The target was a NUDIX domain-containing protein.

Target sequence: MSEVLVVAKAYAYVTRPTSESSLLLFEHPHPDKGIQVPKGGIEDGEDPREAVVRELREETGIDAHREVSFLAEDTWEHPEKQKRYRRHFFRVTVEDSRDEWVHTVTGSGSDAGDDYRCFFADPTEVRVDADMDDYLDRL

Starting nanobody (VHH), numbered sequentially along the chain: EVKLVESGGGLVQPGGSLRLSCAASGSISTLMKMGWYRQTPGKQRDLVADILRFGVTNYGDSVKGRFTISRDNTKNTVYLQMNSLKPEDTAVYYCYGSNLGLSSYWGQGTQVTVSS

Co-folded model of the target and the binder:
Amino acid sequence: MSEVLVVAKAYAYVTRPTSESSLLLFEHPHPDKGIQVPKGGIEDGEDPREAVVRELREETGIDAHREVSFLAEDTWEHPEKQKRYRRHFFRVTVEDSRDEWVHTVTGSGSDAGDDYRCFFADPTEVRVDADMDDYLDRL
Amino acid sequence: EVKLVESGGGLVQPGGSLRLSCAASGSISTLMKMGWYRQTPGKQRDLVADILRFGVTNYGDSVKGRFTISRDNTKNTVYLQMNSLKPEDTAVYYCYGSNLGLSSYWGQGTQVTVSS
Repeated sequence: MSEVLVVAKAYAYVTRPTSESSLLLFEHPHPDKGIQVPKGGIEDGEDPREAVVRELREETGIDAHREVSFLAEDTWEHPEKQKRYRRHFFRVTVEDSRDEWVHTVTGSGSDAGDDYRCFFADPTEVRVDADMDDYLDRL
Repeated sequence: EVKLVESGGGLVQPGGSLRLSCAASGSISTLMKMGWYRQTPGKQRDLVADILRFGVTNYGDSVKGRFTISRDNTKNTVYLQMNSLKPEDTAVYYCYGSNLGLSSYWGQGTQVTVSS
């Protein structure tokens, strides 16, 4: 009997103390993918909190943070594929002066080497992809 | 409603230059992305260049080094400086504006013709 693939994921709602309404987002280089928050798979034996910090560094280049706090956990059903995500959402507070930049994704994932256009914006001014904004009300 | 109005197209000889402008009107806030696509008859629109609100750019491979995109947020205007023009740059150039997944806007297009 085959089982539905379950993938553990960590998601970062990254904010700055000087601009509480702005959220760190990125534009994926592939045209059929939308605006996303930093996120990625939780590795075997990795604490979800450690995973979100690692993924933030890999996808955006932000290497320092003031605070990481847990917001929510759920199970999300992929609308088109036979898989489910066990999603872990964190607030991550950073002091980064850049409003926009390009980061080349690092690490070993399928997106390694892609150029992400990173920016801070009011999330009501953009459409965030794939229900990644589900827990913004917990900020 | 946001409207995009292009200007600056025309006829130019190979090796020449043109500067396109596109002004957005009716917007309360600065568009997150502005840019230019071009289209020749029978083909899809191709990205020429785009620019985010604070200046991060992206260029199509065929125009890198020859075209420069810039924007003036106080005028809600995007510019395309086109240098070293070639016959293959002949197309209708469309201004594009976007609030990244919420709404997008297209201009009516301006013809650029590079011919001797």

All structures here were predicted, and every binding outcome was computed from their interfaces rather than measured.

## L100Y

The binder's L100Y, in CDR3, left predicted binding essentially unchanged. Leucine lay against target I35, F119 and V126, with a main-chain hydrogen bond to R127. Tyrosine kept that bond and the I35 and F119 contacts, trading V126 for E27. The starting design remained the incumbent.

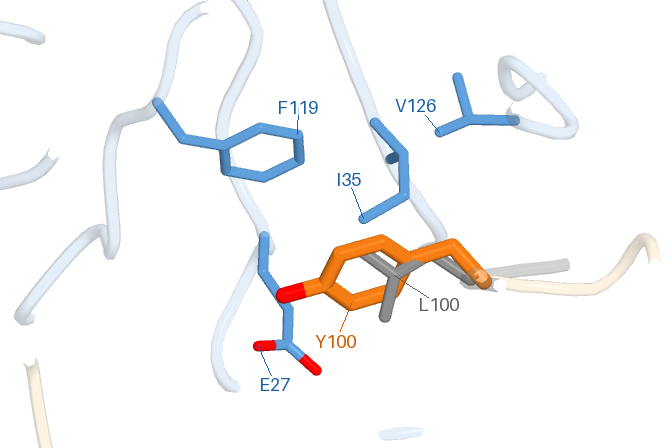
L100Y near target E27, I35, F119 and V126, with the old side chain gray, the new one orange and target residues blue. These views use one predicted model apiece and draw its polar contacts as dashes; the description keeps to bonds found in a majority of the models.

## F54Y

With F54Y in CDR2, the modelled interaction was about as strong as before. Both rings rested against target D99 and E100, and both residues hydrogen-bonded to E100 through their backbone. The added hydroxyl found no new partner, and the mutation was dropped.

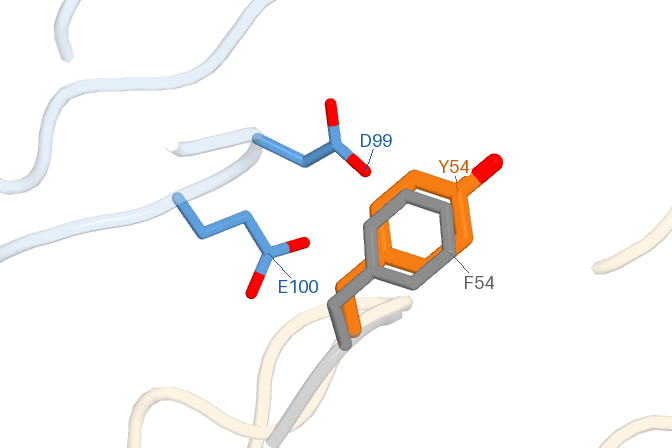
F54Y beside target D99 and E100.

## K33Y

K33Y, in CDR1, was predicted to destabilize the complex severely. Lysine had formed a salt bridge with target E27, despite lying near the like-charged R117. The variant could not be placed reliably on the target, so its contacts were unknown. Lost charge pairing or the ring's bulk may have been responsible, and K33 stayed.

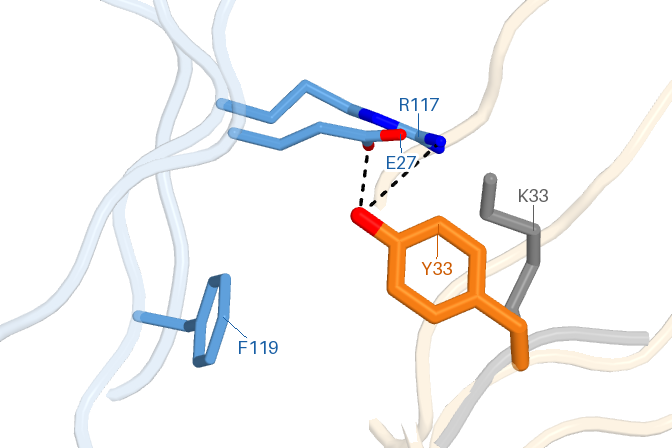
K33Y with target E27, R117 and F119.

## N58R

The CDR2 variant N58R was predicted to bind better and became the incumbent. Asparagine had only grazed target R117, whereas arginine lay against it. Two nearby positive charges would normally repel, but arginines can stack their flat guanidinium groups, and the added contact may have outweighed the electrostatic cost.

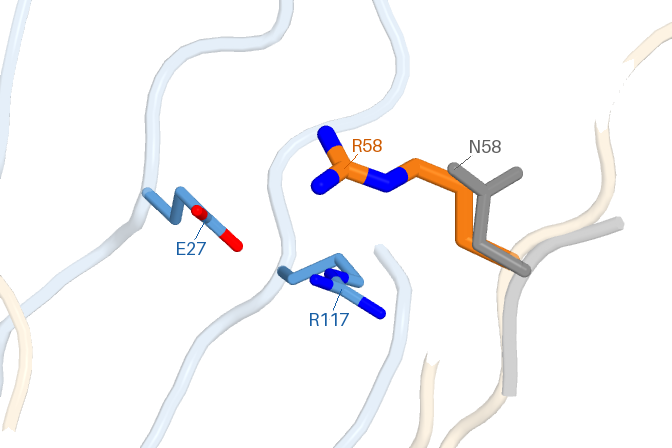
N58R with target E27 and R117.

## F54A

F54A weakened the modelled interaction and was discarded. Alanine retained the backbone hydrogen bond and some contact with target E100 but no longer reached D99. The neighboring binder residue R53 also lost its hydrogen bond to the backbone of target F120, suggesting that so small a side chain at 54 let the loop shift.

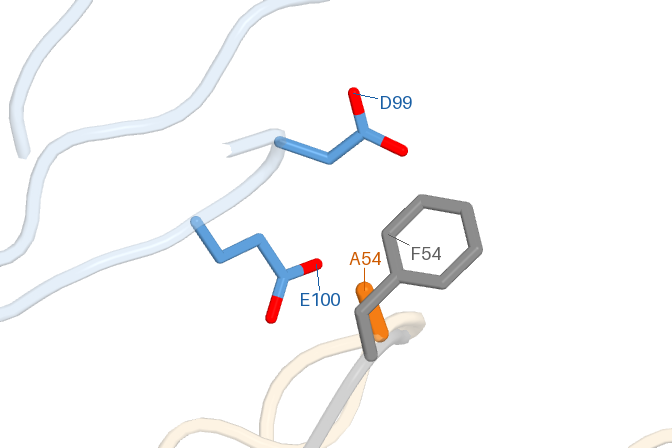
F54A beside target D99 and E100.

## V56S

Predicted binding fell sharply with V56S, in CDR2, so the incumbent stood. Valine touched target E100, W101 and R117. Serine kept E100 and R117, including the backbone hydrogen bond to E100, but lost W101, and the bond from binder R53 to target F120 disappeared here too. A small polar side chain was probably a poor substitute for a hydrophobic one beside the tryptophan.

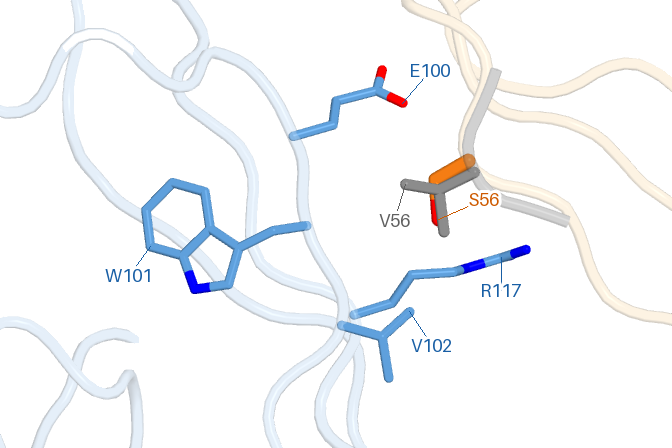
V56S among target E100, W101, V102 and R117.

## R53N

The variant carrying R53N in CDR2 was predicted to bind much worse and was set aside. Both residues hydrogen-bonded to target E100 through their backbone, but only arginine bonded to the backbone of target F120. Asparagine was probably too short to reach it, and the mutation also removed a positive charge from beside an acidic stretch of the target.

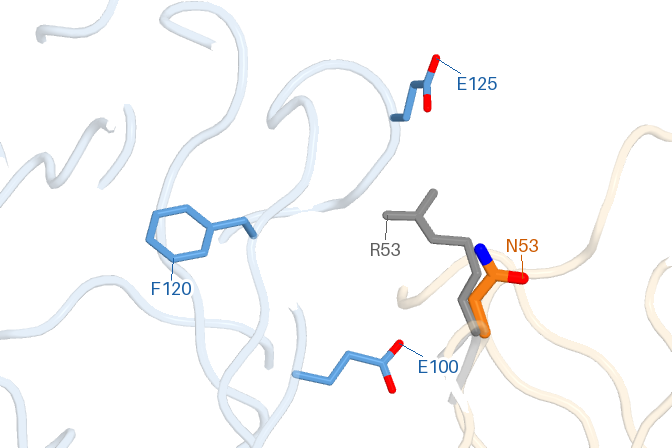
R53N with target E100, F120 and E125.

## L52Y, F54V and V56I

Together, the CDR2 mutations L52Y, F54V and V56I were predicted to destabilize the complex greatly. In the incumbent, all three positions touched target E100, while L52 also met R117, F54 met D99, and V56 met W101 and R117. The variant gave no trustworthy binding geometry. Reshaping these close neighbors may have spoiled the loop's fit, but no single mutation could be blamed, and none was kept.

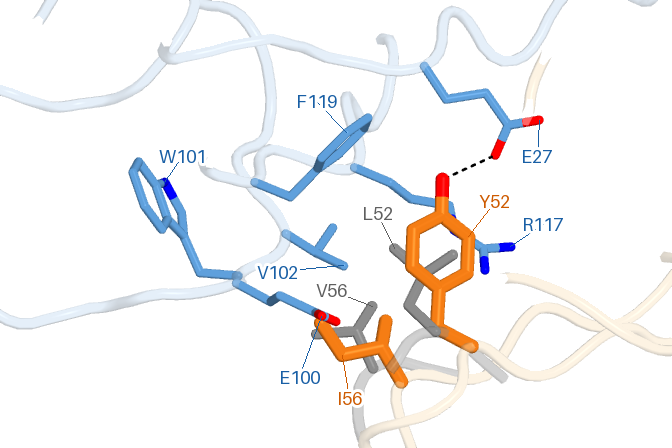
V56I and L52Y with target E27, E100, W101, V102, R117 and F119.

## F54Y, N99Y and G101D

Combining F54Y with N99Y and G101D in CDR3 made the modelled interaction far weaker, and the set was rejected. Binder N99 had only skimmed target E125 and V126, and binder G101 had skimmed R127. The variant's placement was too uncertain to read new contacts. Since F54Y alone had been neutral on the starting design, suspicion fell on the CDR3 pair, which added bulk and negative charge near target E125.

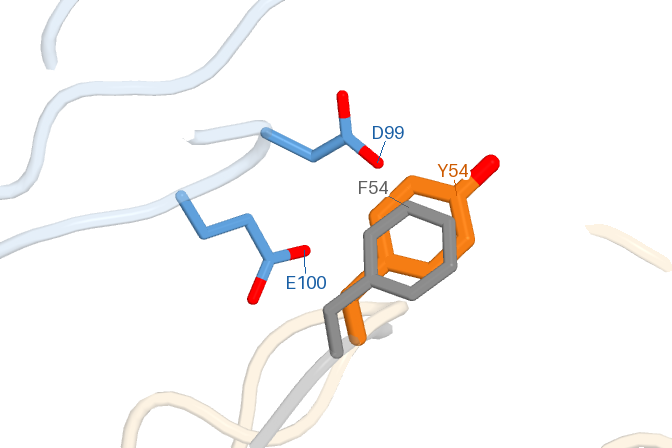
F54Y, one of this variant's mutations, beside target D99 and E100.

## T57F

T57F, in CDR2, was predicted to bind worse and was not retained. Threonine and phenylalanine each made only marginal contact with target R117, so the contacts did not explain the decline.

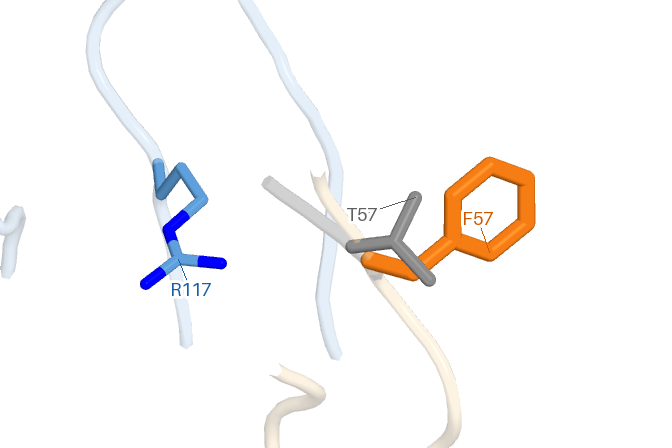
T57F near target R117.

## G55S

G55S, in CDR2, was predicted to stabilize the complex and joined N58R in the incumbent. Serine preserved glycine's backbone hydrogen bond to target E100, and the adjacent binder V56 gained contact with target V102. Serine is less flexible than glycine and may have settled the loop against this target strand, with a hydroxyl well suited to the nearby glutamate.

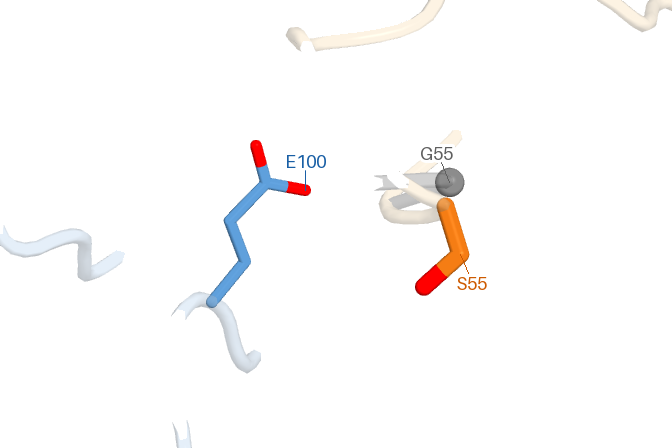
G55S beside target E100.

## F54R, V56L and G101S

The modelled interaction grew stronger with F54R, V56L and G101S, and all three were carried forward. R54 kept the backbone hydrogen bond to target E100 but gave up the ring's packing against D99 and E100. L56 still touched target E100, W101 and R117, exchanged V102 for F119, and moved its backbone hydrogen bond from E100 to R117. Binder S101 only brushed target E125 and R127.

Other contacts shifted too. Binder L52 left target E100 for E27 and F119, binder R53 gained F119 but lost its backbone bond to E100, and binder M32 lost F119. CDR2 appeared to have resettled around that aromatic residue, although the gain could not be assigned to any one mutation.

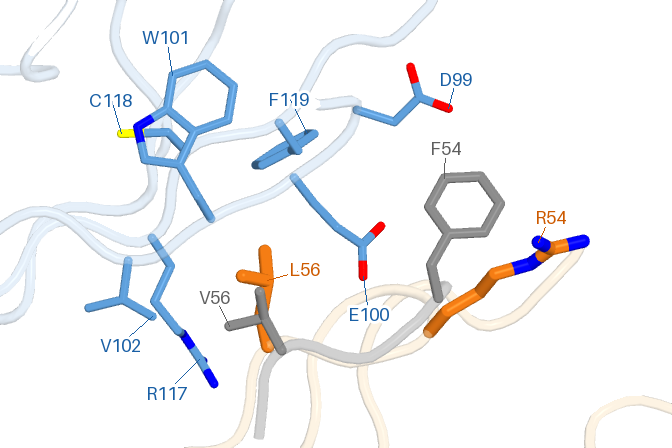
V56L and F54R with target D99, E100, W101, V102, R117, C118 and F119.

## T30S

T30S, in CDR1, made no appreciable difference to predicted binding and was not adopted. Neither threonine nor serine held a lasting contact with the target, so removing a methyl group had little to disturb.

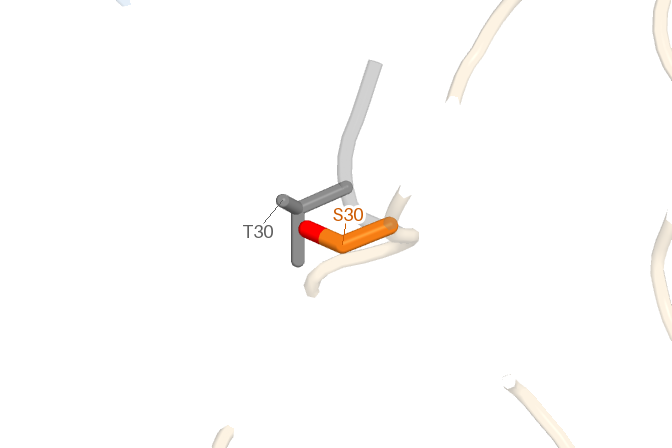
T30S, with no target residue close enough to be drawn.

## L102G

The CDR3 variant L102G was predicted to bind about as well as the incumbent, which stayed in place. Leucine lay against target R127, whereas glycine scarcely reached it. Losing the whole side chain at so little cost suggested that this contact contributed little.

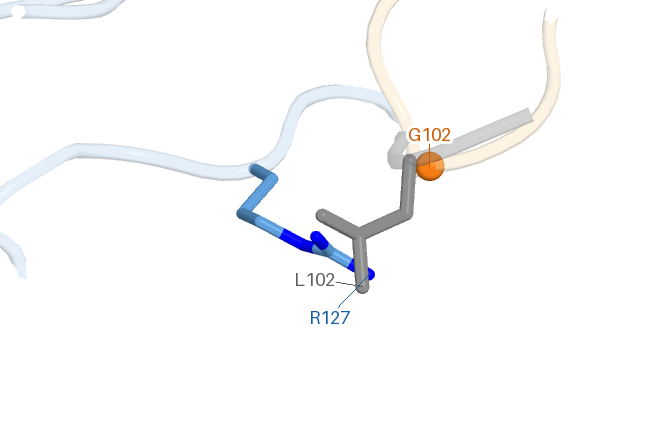
L102G beside target R127.

## M32R, D50E and L100M

M32R in CDR1, D50E in CDR2 and L100M in CDR3 jointly caused a large drop in predicted binding and were discarded. Binder M32 had touched target V126, D50 had formed a salt bridge with target R117, and L100 had met target I35 while bonding to the R127 backbone. No dependable complex emerged for the variant. A charge beside hydrophobic V126 or a lengthened salt-bridge partner could have been costly, but these effects were not separated.

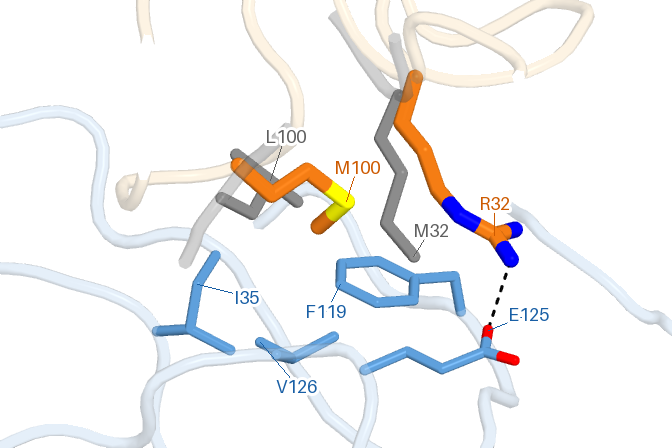
L100M and M32R with target I35, F119, E125 and V126.

## I51M, S55V and L100A

The variant with I51M, S55V and L100A was predicted to bind worse, leaving the incumbent unchanged. Position 51 in CDR2 lost its faint contact with target R117. In the incumbent, S55 also bonded to target E100 through its hydroxyl; valine kept the backbone bond but replaced the hydroxyl's with simple packing. Binder A100 touched target V126 but lost I35 and the main-chain bond to R127. Binder R53 gained contact with target E100, yet the lost hydrogen bonds and packing plausibly mattered more, in unknown proportions.

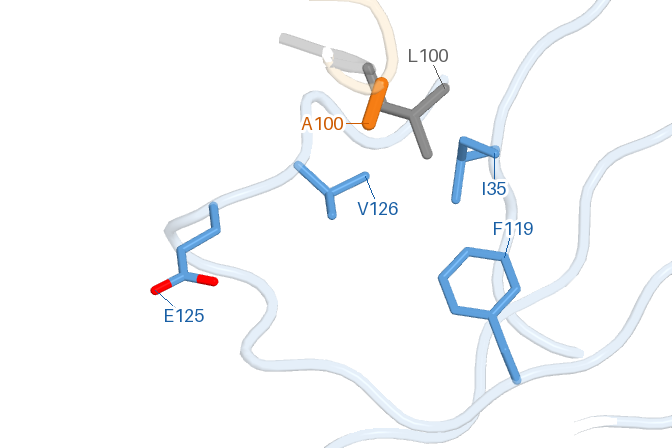
L100A with target I35, F119, E125 and V126.

## The resulting design and the target's preferences

The best design carried F54R, G55S, V56L, N58R and G101S. It had a confidently modelled interface and was predicted to bind far better than the starting nanobody.

Final sequence: EVKLVESGGGLVQPGGSLRLSCAASGSISTLMKMGWYRQTPGKQRDLVADILRRSLTRYGDSVKGRFTISRDNTKNTVYLQMNSLKPEDTAVYYCYGSNLSLSSYWGQGTQVTVSS

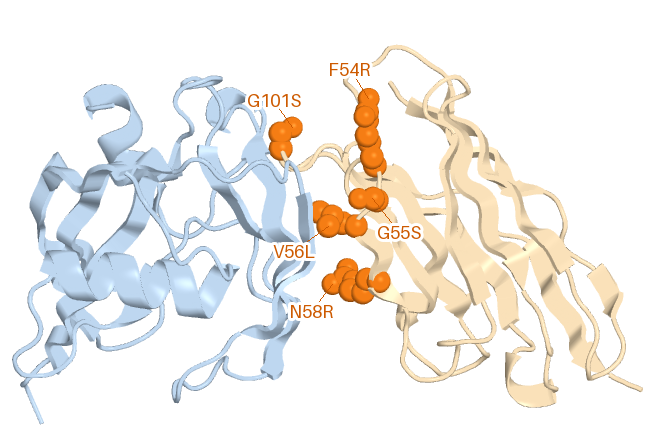
The final complex, with the target pale blue, the binder pale orange and side chains that differ from the start as orange spheres.

The predictions favored an interface carried mainly by CDR2, lying against the target strands that bear E27, E100, W101, R117 and F119. Charge pairing was prominent in the final model: binder K33 and R58 formed salt bridges with target E27, D50 with target R117, and R53 with target E100. R53 also reached the target F120 backbone. Long, positive side chains were preferred at 33, 53 and 58, even though K33 and R58 sat close to target R117.

Among these charges, the models favored aliphatic packing, with binder L52 and L56 against target F119 and R117, and L56 also against W101. Serine suited position 55, bonding to target E100 through both backbone and hydroxyl. Position 54 accepted large side chains, either aromatic or, alongside other mutations, arginine. In CDR3, leucine or tyrosine at 100 maintained contact with target I35 and the R127 backbone, while binder positions 30 and 102 tolerated smaller residues.

The predictions argued against tyrosine at 33, asparagine at 53, alanine at 54, serine at 56 and phenylalanine at 57. They also suggested caution in changing several contact residues at once, since most such variants were predicted to bind worse, often by a wide margin.